Designing a nanobody against archaeal ribonuclease P protein component 4

The target is ribonuclease P protein component 4 from Archaea, part of the enzyme that trims precursor transfer RNAs. The site spans helices, strands and nearby loops.

Target sequence: MPNYKKIAKRIAKSRIHYLFERATKTFPENRELANKYVDLARLYAQRVRIKIPKEWKRRICHKCKKFLYPSVNCRIRMQSRKGKGSHVSITCLDCGNVNRYYIKI

Starting nanobody sequence: EVQLVESGGGLVQPGRSLTLSCAASGFTVSNKDMGWYRQAPGKQRELVAAIILDAPLYADSVKGRFTISRDNAKNSIYLQMNSLRPEDTALYYCAAGQLGDDDLTYWGQGTQVTVSS

A model of the two together, with the target as the first chain:
Amino acid sequence: MPNYKKIAKRIAKSRIHYLFERATKTFPENRELANKYVDLARLYAQRVRIKIPKEWKRRICHKCKKFLYPSVNCRIRMQSRKGKGSHVSITCLDCGNVNRYYIKI
Amino acid sequence: EVQLVESGGGLVQPGRSLTLSCAASGFTVSNKDMGWYRQAPGKQRELVAAIILDAPLYADSVKGRFTISRDNAKNSIYLQMNSLRPEDTALYYCAAGQLGDDDLTYWGQGTQVTVSS
Repeated sequence: MPNYKKIAKRIAKSRIHYLFERATKTFPENRELANKYVDLARLYAQRVRIKIPKEWKRRICHKCKKFLYPSVNCRIRMQSRKGKGSHVSITCLDCGNVNRYYIKI
Repeated sequence: EVQLVESGGGLVQPGRSLTLSCAASGFTVSNKDMGWYRQAPGKQRELVAAIILDAPLYADSVKGRFTISRDNAKNSIYLQMNSLRPEDTALYYCAAGQLGDDDLTYWGQGTQVTVSS
């Protein structure tokens, strides 16, 4: 059965997870290499037209595309606003961008 | 089957402490986003504390008084609530998953905390 596209997407998903795990392990010793792993993961996702899983997408700054490593190059805050609900903001300390995620109740 | 079971609620006087527990089954709590929500009568449910990207986060109203923690060996998270106030009275829920995505959040049944003289 011709399932080449299904096989290619499965391989890409596995590779994306591997690259983000490598980025996480590499970041404390070599941030530049960790960011290269993230760039490659984004390229694989684009090539096979799949989305990066949400758990890893929050680890990429929307503006500068660098890997976000908690307590090192990003600050995470929870804010609640009357009438607007709660949100989590992740501020990239490399470029200053505030990445916001709305928390549903 | 994913299940979250809260315990530890009760009636306490202002200024006292309680520890809430949330035991998870059907998944491992390690490396997961998890949190505590509360809902007082007539109010919307609000996030109280969470572990997001392995970082503990707190609502301003509880910061300094509440501490969230995770015990991977017991597959549980906890909420230590100190210096309790009447405004902390609510039904407290454990939640897991993508804590901003309705379709990917799992909820417990809730445990009641009542702070009253």

All structures and binding outcomes here are computed, with no measured affinities behind them. Numbering runs sequentially along each chain, not by an antibody scheme. Every mutation is made in the binder, whose binding loops are CDR1, CDR2 and CDR3. Each trial is compared with the baseline, the best design so far, and its mutations are carried forward only where stated.

Trial 1. What does L57F/Y58W do in CDR2, where Leu57 rests against target Ile76, Met78 and Val88, and Tyr58 grazes Met78?

Prediction: The variant is predicted to bind more weakly, and the model cannot place it reliably. The larger rings may crowd the target's strands.

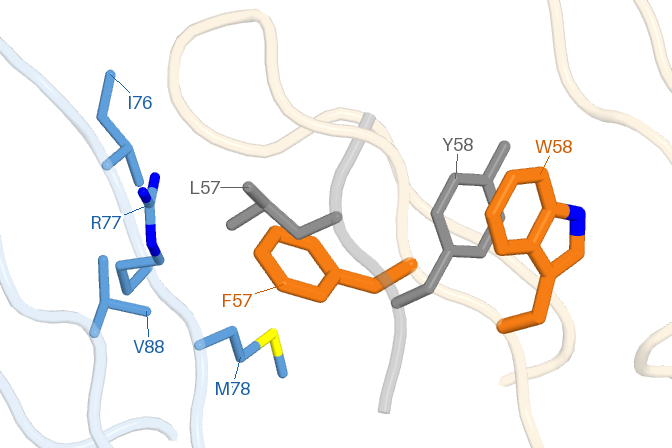
L57F/Y58W beside target Ile76, Met78 and Val88, with old side chains gray, new ones orange and target residues blue. Each close-up shows one of several predicted models, with close polar atoms joined by dashes; some don't hold up in repeat predictions, and the text doesn't count them.

Trial 2. In CDR3, Gln98 brushes target Lys54 and Leu99 brushes target Ile103. How does Q98D/L99F fare?

Prediction: Predicted affinity is lower, with no dependable pose. Such faint original contacts do not explain the loss.

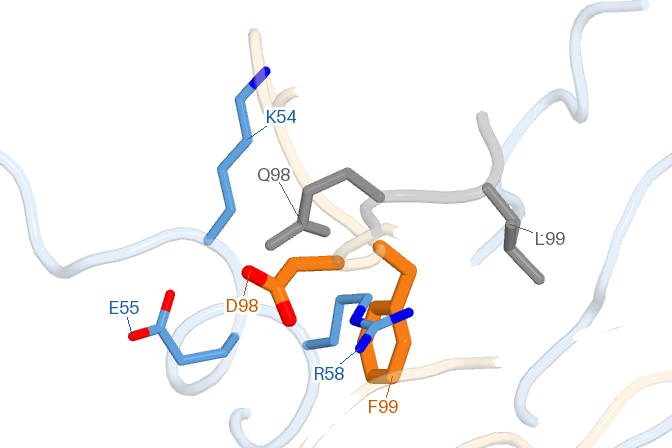
Q98D/L99F laid onto the baseline pose, near target Lys54, Glu55 and Arg58.

Trial 3. Binder Asp33 in CDR1 forms a salt bridge with target Arg58, and Ala59 in CDR2 just reaches target Met78. What follows from D33K/A59G?

Prediction: Predicted affinity is about the same. The binder sits differently, its Lys33 hydrogen-bonding to the backbone of target Lys104, while Gly59 has no lasting contact. The new arrangement may offset the lost bridge.

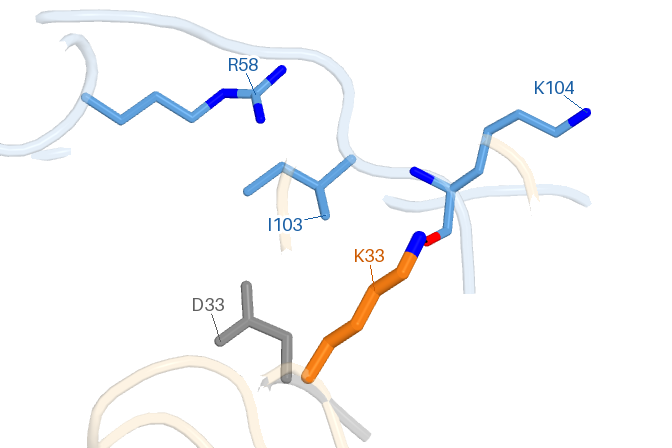
D33K with target Arg58, Ile103 and Lys104.

Trial 4. What about I52M/Q98E, given that Ile52 in CDR2 lies against target Val88 and Gln98 skims target Lys54?

Prediction: By the model, this variant is less likely to bind, and its placement is uncertain. Flexible methionine may fit less well than branched isoleucine, or the added charge may be responsible.

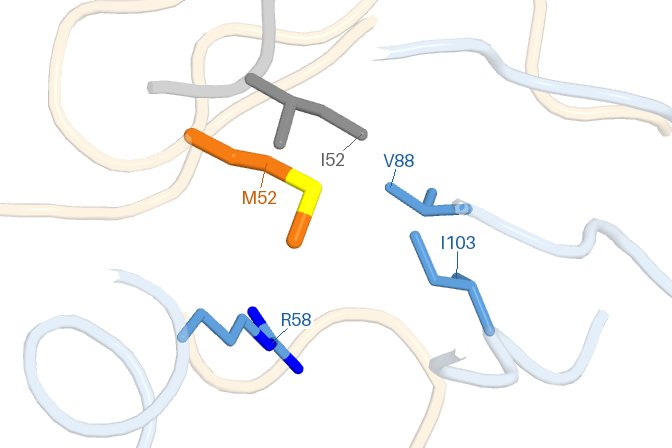
I52M with target Arg58, Val88 and Ile103.

Trial 5. Binder Val29 in CDR1 has no regular partner, and Gln98 only grazes target Lys54. What does V29I/Q98Y bring?

Prediction: It is predicted to bind more tightly and becomes the baseline. Tyr98 lies against target Lys54 and Glu55, and binder Leu99 gains target Val88 and Tyr101, while Ile29 still lacks a partner. CDR3 may be better seated, though neither mutation is tested alone.

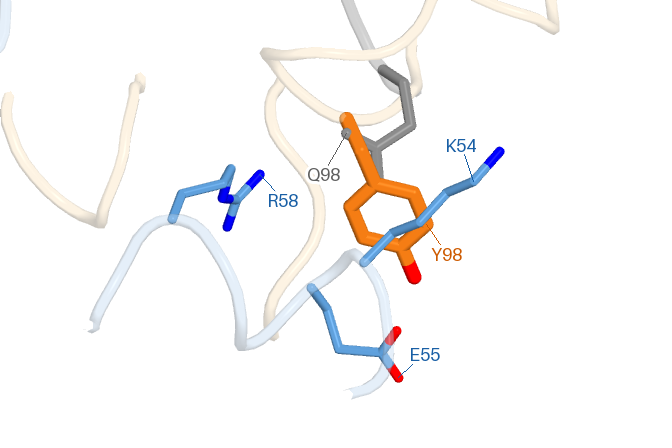
Q98Y with target Lys54, Glu55 and Arg58.

Trial 6. Binder Leu99 now contacts target Val88, Tyr101 and Ile103, and its CDR3 neighbor Asp101 forms a salt bridge with target Lys54. How does L99Q/D101Q compare?

Prediction: Predicted affinity falls. Gln99 only brushes target Arg58 and Lys104, and Gln101 holds no contact. Losing both nonpolar packing and a charge pair probably outweighs new contacts with target Ile105.

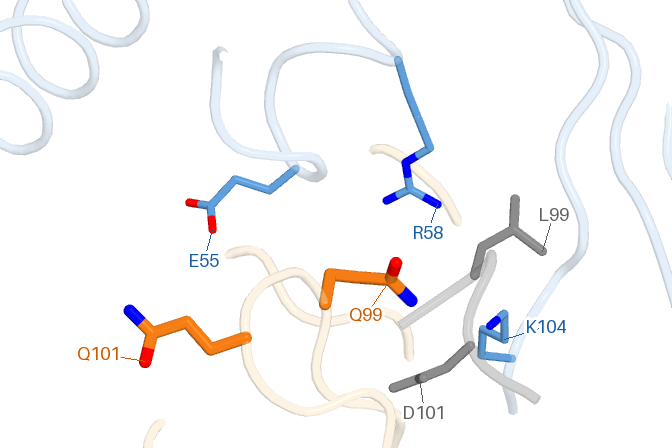
L99Q/D101Q near target Glu55, Arg58 and Lys104, with the old binder laid onto the new pose.

Trial 7. In CDR2, Leu53 nestles among target Arg58, Arg59, Ile76 and Ile90, while Leu57 covers target Ile76, Met78 and Val88. What happens with L53G/L57G?

Prediction: The variant is predicted to bind far more weakly, and no trustworthy pose emerges. Glycine has no side chain, so it likely leaves these surfaces uncovered and loosens the loop.

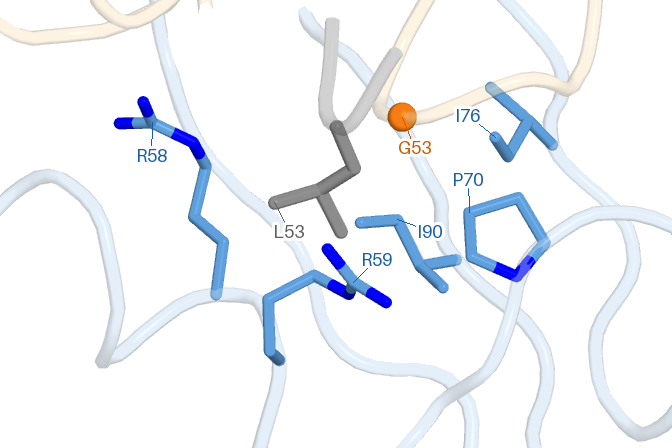
L53G with target Arg58, Arg59, Ile76 and Ile90.

Trial 8. Asn31 in CDR1 lightly touches target Glu21, Glu55, Trp56 and Arg58, and binder Tyr98 leans on target Lys54 and Glu55. What does N31G/Y98Q do?

Prediction: Predicted affinity is lower. Gly31 merely grazes target Arg58, and Gln98 keeps Glu55 but not Lys54. Thinner contact with this helix may be the cause, but the two mutations' effects cannot be separated.

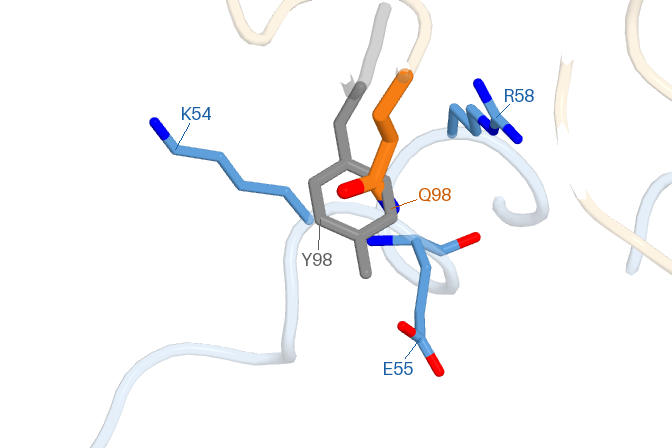
Y98Q with target Lys54, Glu55 and Arg58.

Trial 9. How does L53Q/L99W fare, replacing the leucine by target Ile76 and Ile90 and the one by target Val88, Tyr101 and Ile103?

Prediction: Binding is far less likely, by the model, which finds no convincing pose. A polar amide may suit the first surface poorly, and tryptophan may be too bulky for the second.

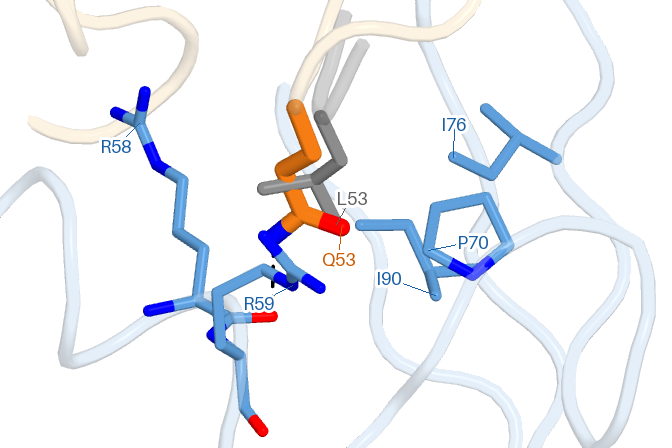
L53Q with target Arg59, Pro70, Ile76 and Ile90.

Trial 10. Binder Asp33 pairs with target Arg58, and Asp102 in CDR3 hardly reaches target Lys104. What comes of D33W/D102E?

Prediction: Predicted affinity changes little. Trp33 meets target Ile103, and Glu102 has no stable partner. Contacts elsewhere are both gained and lost, so the exchanges may roughly cancel.

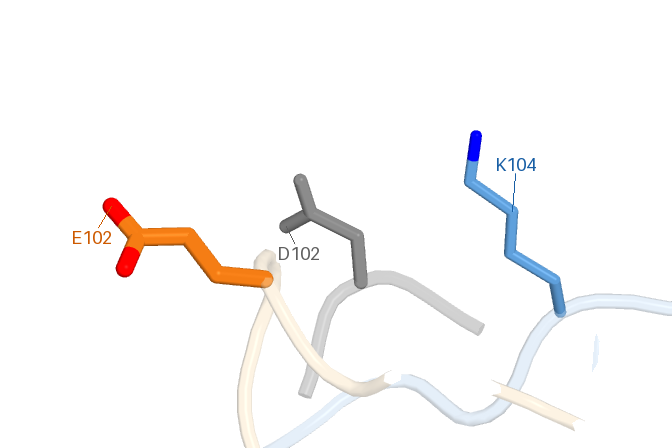
D102E with target Lys104.

Trial 11. What does S30R/D33E do in CDR1, where Ser30 makes no lasting contact and Asp33 bridges to target Arg58?

Prediction: Predicted affinity is higher, and both mutations join the baseline. Glu33 keeps the bridge and also packs against Arg58, to which binder Tyr98 now hydrogen-bonds. Framework Gln44 reaches target Gly83. Glutamate's extra length may help, although Arg30, without a steady contact, could contribute indirectly.

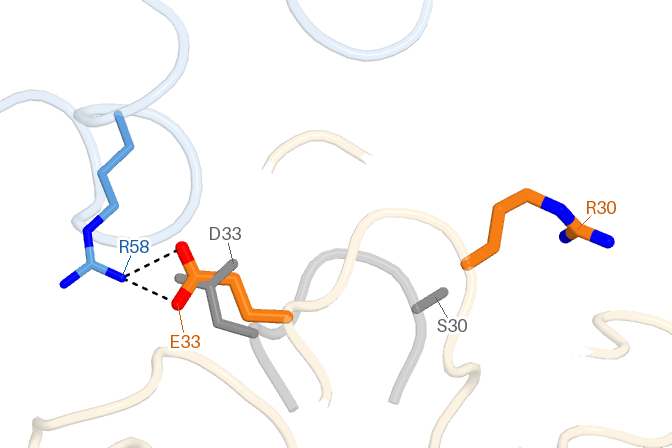
S30R/D33E with target Arg58.

Trial 12. Binder Leu53 now touches target Arg59, Pro70, Ile76 and Ile90. Binder Leu99 rests on target Ile103 and makes a backbone hydrogen bond to Arg58. What about L53F/L99G?

Prediction: It is predicted to bind far more weakly. Phe53 keeps leucine's partners and adds Arg58, but the pose shifts, Gly99 only skims target Glu55, and binder Tyr98 loses its packing on Lys54 and Glu55. The missing side chain at 99 seems the likelier cause.

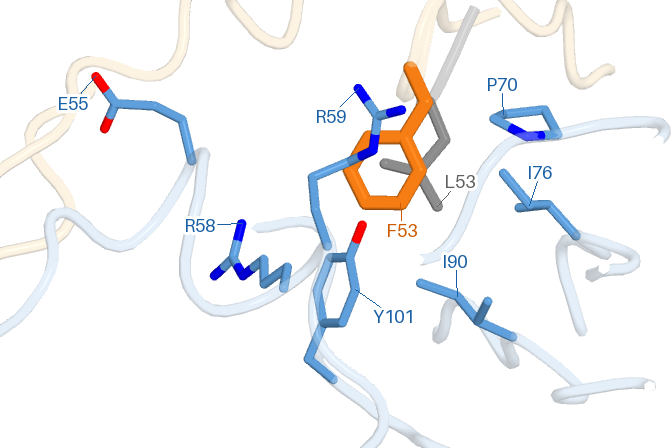
L53F with target Arg58, Arg59, Pro70, Ile76 and Ile90.

Trial 13. How does A59G/L99T compare, given that Ala59 grazes target Met78 and Ser80, and Leu99 engages target Arg58 and Ile103?

Prediction: Predicted affinity is much lower. In a shifted pose, Thr99 has no steady partner, and CDR3 loses its salt bridges to target Lys54 and Lys104. Since A59G was tolerated in trial 3, the small, polar threonine is the main suspect.

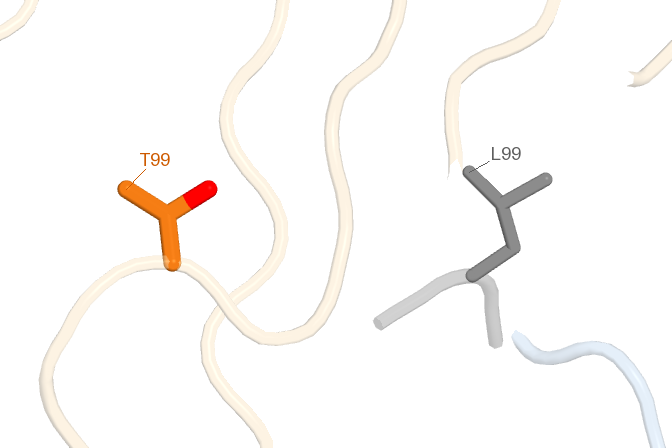
L99T with the old binder laid onto the new pose and no target residue near enough to draw.

Trial 14. Binder Asn31 lies against target Trp56, and Asp54 in CDR2 forms a salt bridge with target Arg59. What follows from N31P/D54I?

Prediction: The model makes binding much less likely. Pro31 loses contact, and Ile54 trades the bridge for packing against target Pro70. That may be a poor exchange, and proline could also distort CDR1.

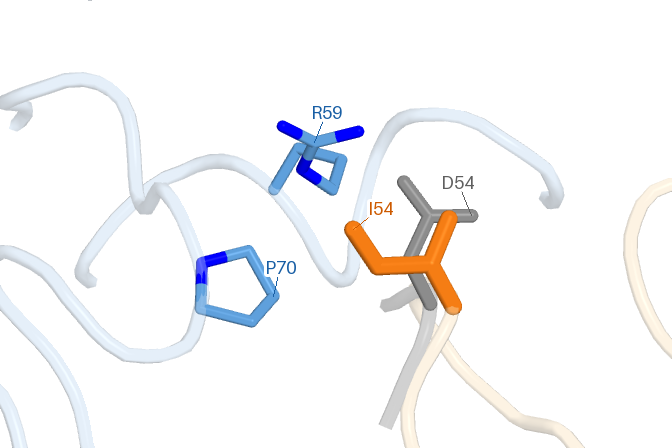
D54I with target Arg59 and Pro70.

Trial 15. Binder Leu53 and Leu57 together cover target Arg59, Pro70, Ile76, Met78 and Ile90. What does L53Q/L57F do?

Prediction: Predicted affinity drops sharply, and the pose is unresolved. Added polarity at 53 and bulk at 57 may each disturb this largely nonpolar patch.

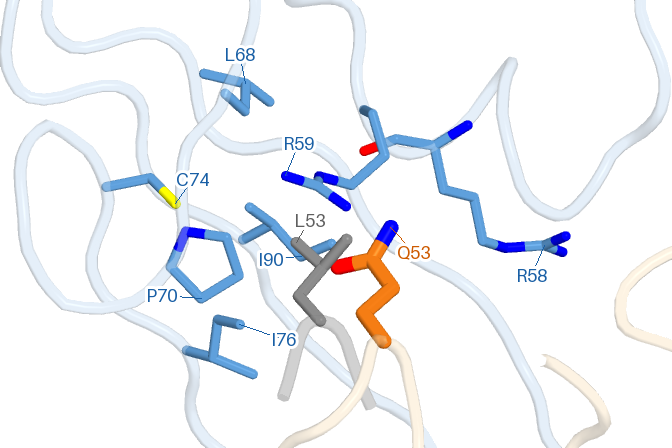
L53Q with target Leu68, Pro70, Ile76 and Ile90.

Trial 16. Binder Tyr98 contacts target Lys54, Glu55 and Arg58, while Leu99 holds target Arg58 and Ile103. How does Y98R/L99I fare?

Prediction: It is predicted to bind about as tightly. Ile99 preserves leucine's contacts. Arg98 hydrogen-bonds to the backbone of target Lys54, a gain perhaps offset by the nearby positive charge of Arg58.

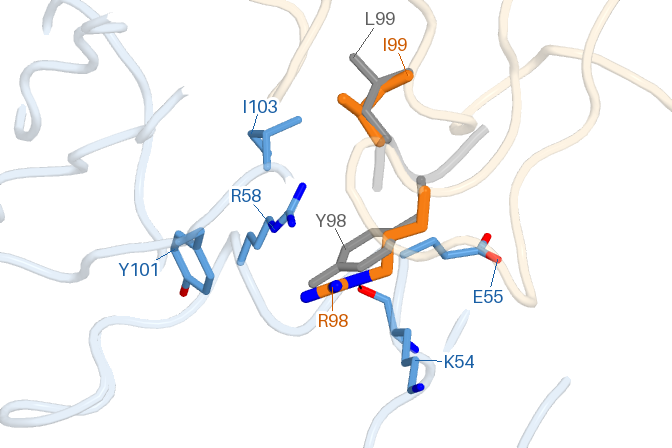
Y98R/L99I with target Lys54, Arg58 and Ile103.

Trial 17. What happens with L53F/Y98Q, which changes the leucine beside target Pro70 and Ile90 and the tyrosine along target Lys54, Glu55 and Arg58?

Prediction: Predicted affinity stays about level. Phe53 adds target Arg58 and Leu68, and Gln98 hydrogen-bonds to the backbone of target Lys54, while some packing elsewhere is lost. Position 53 apparently has room for a ring, which further implicates glycine in trial 12.

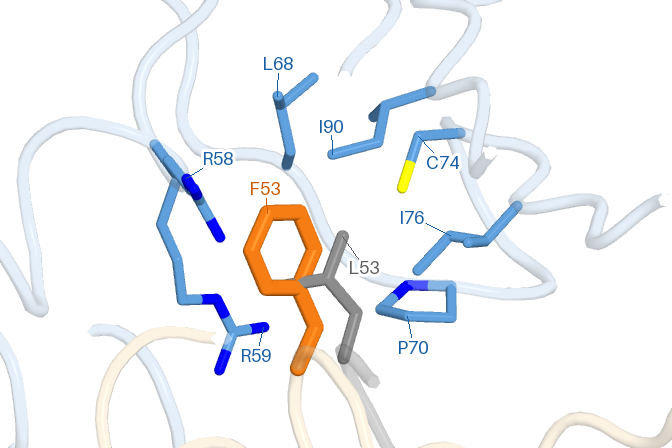
L53F with target Arg58, Leu68, Pro70 and Ile90.

Trial 18. With binder Leu53 against target Arg59, Pro70, Ile76 and Ile90, and Leu99 against target Ile103, what does L53K/L99I bring?

Prediction: The variant is predicted to bind far more weakly and cannot be placed with confidence. Ile99 was tolerated in trial 16, so the likely problem is lysine's positive charge in a nonpolar patch beside target Arg59.

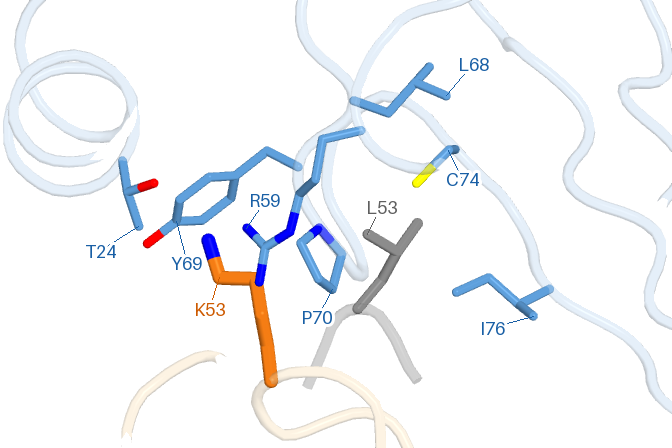
L53K laid onto the baseline pose, near target Arg59, Leu68, Pro70 and Ile76.

Trial 19. In CDR3, Tyr98 touches target Lys54, Glu55 and Arg58, and Leu104 also rests on Lys54. How does Y98Q/L104E compare?

Prediction: It is predicted to bind more tightly and becomes the baseline. Both new residues pack against Lys54, and Gln98 hydrogen-bonds to its backbone. Binder Lys32 gains a salt bridge to target Glu55. Glu104 may suit the positive surroundings, although it forms no salt bridge and is not tested alone.

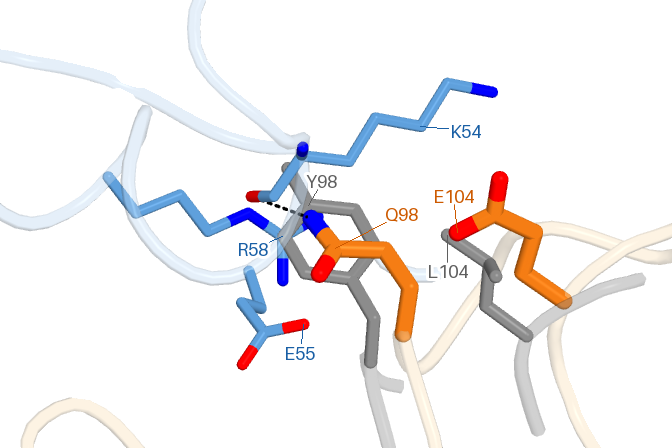
Y98Q/L104E with target Lys54, Glu55 and Arg58.

The best design overall comes from trial 19 and has far higher predicted affinity than the start. It carries V29I/S30R/D33E/L104E, with position 98 back to glutamine.

Final sequence: EVQLVESGGGLVQPGRSLTLSCAASGFTIRNKEMGWYRQAPGKQRELVAAIILDAPLYADSVKGRFTISRDNAKNSIYLQMNSLRPEDTALYYCAAGQLGDDDETYWGQGTQVTVSS

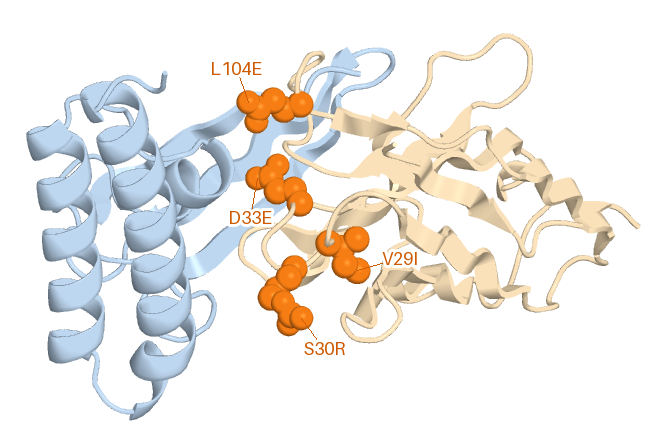
The final complex, target pale blue and binder pale orange, with side chains that differ from the start as orange spheres.

The predictions favor a nonpolar core edged with charge pairs. Binder Leu53, or phenylalanine there, covers target Pro70 and Ile90, and binder Leu57 covers target Ile76 and Met78. Leucine or isoleucine at binder position 99 meets target Ile103, as does framework Leu47. Around them, binder Glu33, Asp54, Asp101 and Asp102 pair with target Arg58, Arg59, Lys54 and Lys104, respectively, and binder Glu104 sits against Lys54. Binder positions 33 and 98 accept varied side chains.

Because mutations come in pairs, what to avoid is an inference. In the binder, the predictions disfavor glycine, glutamine or lysine at 53, glycine or phenylalanine at 57, tiny, polar or aromatic residues at 99, glycine or proline at 31, and removal of the acids at 54 and 101.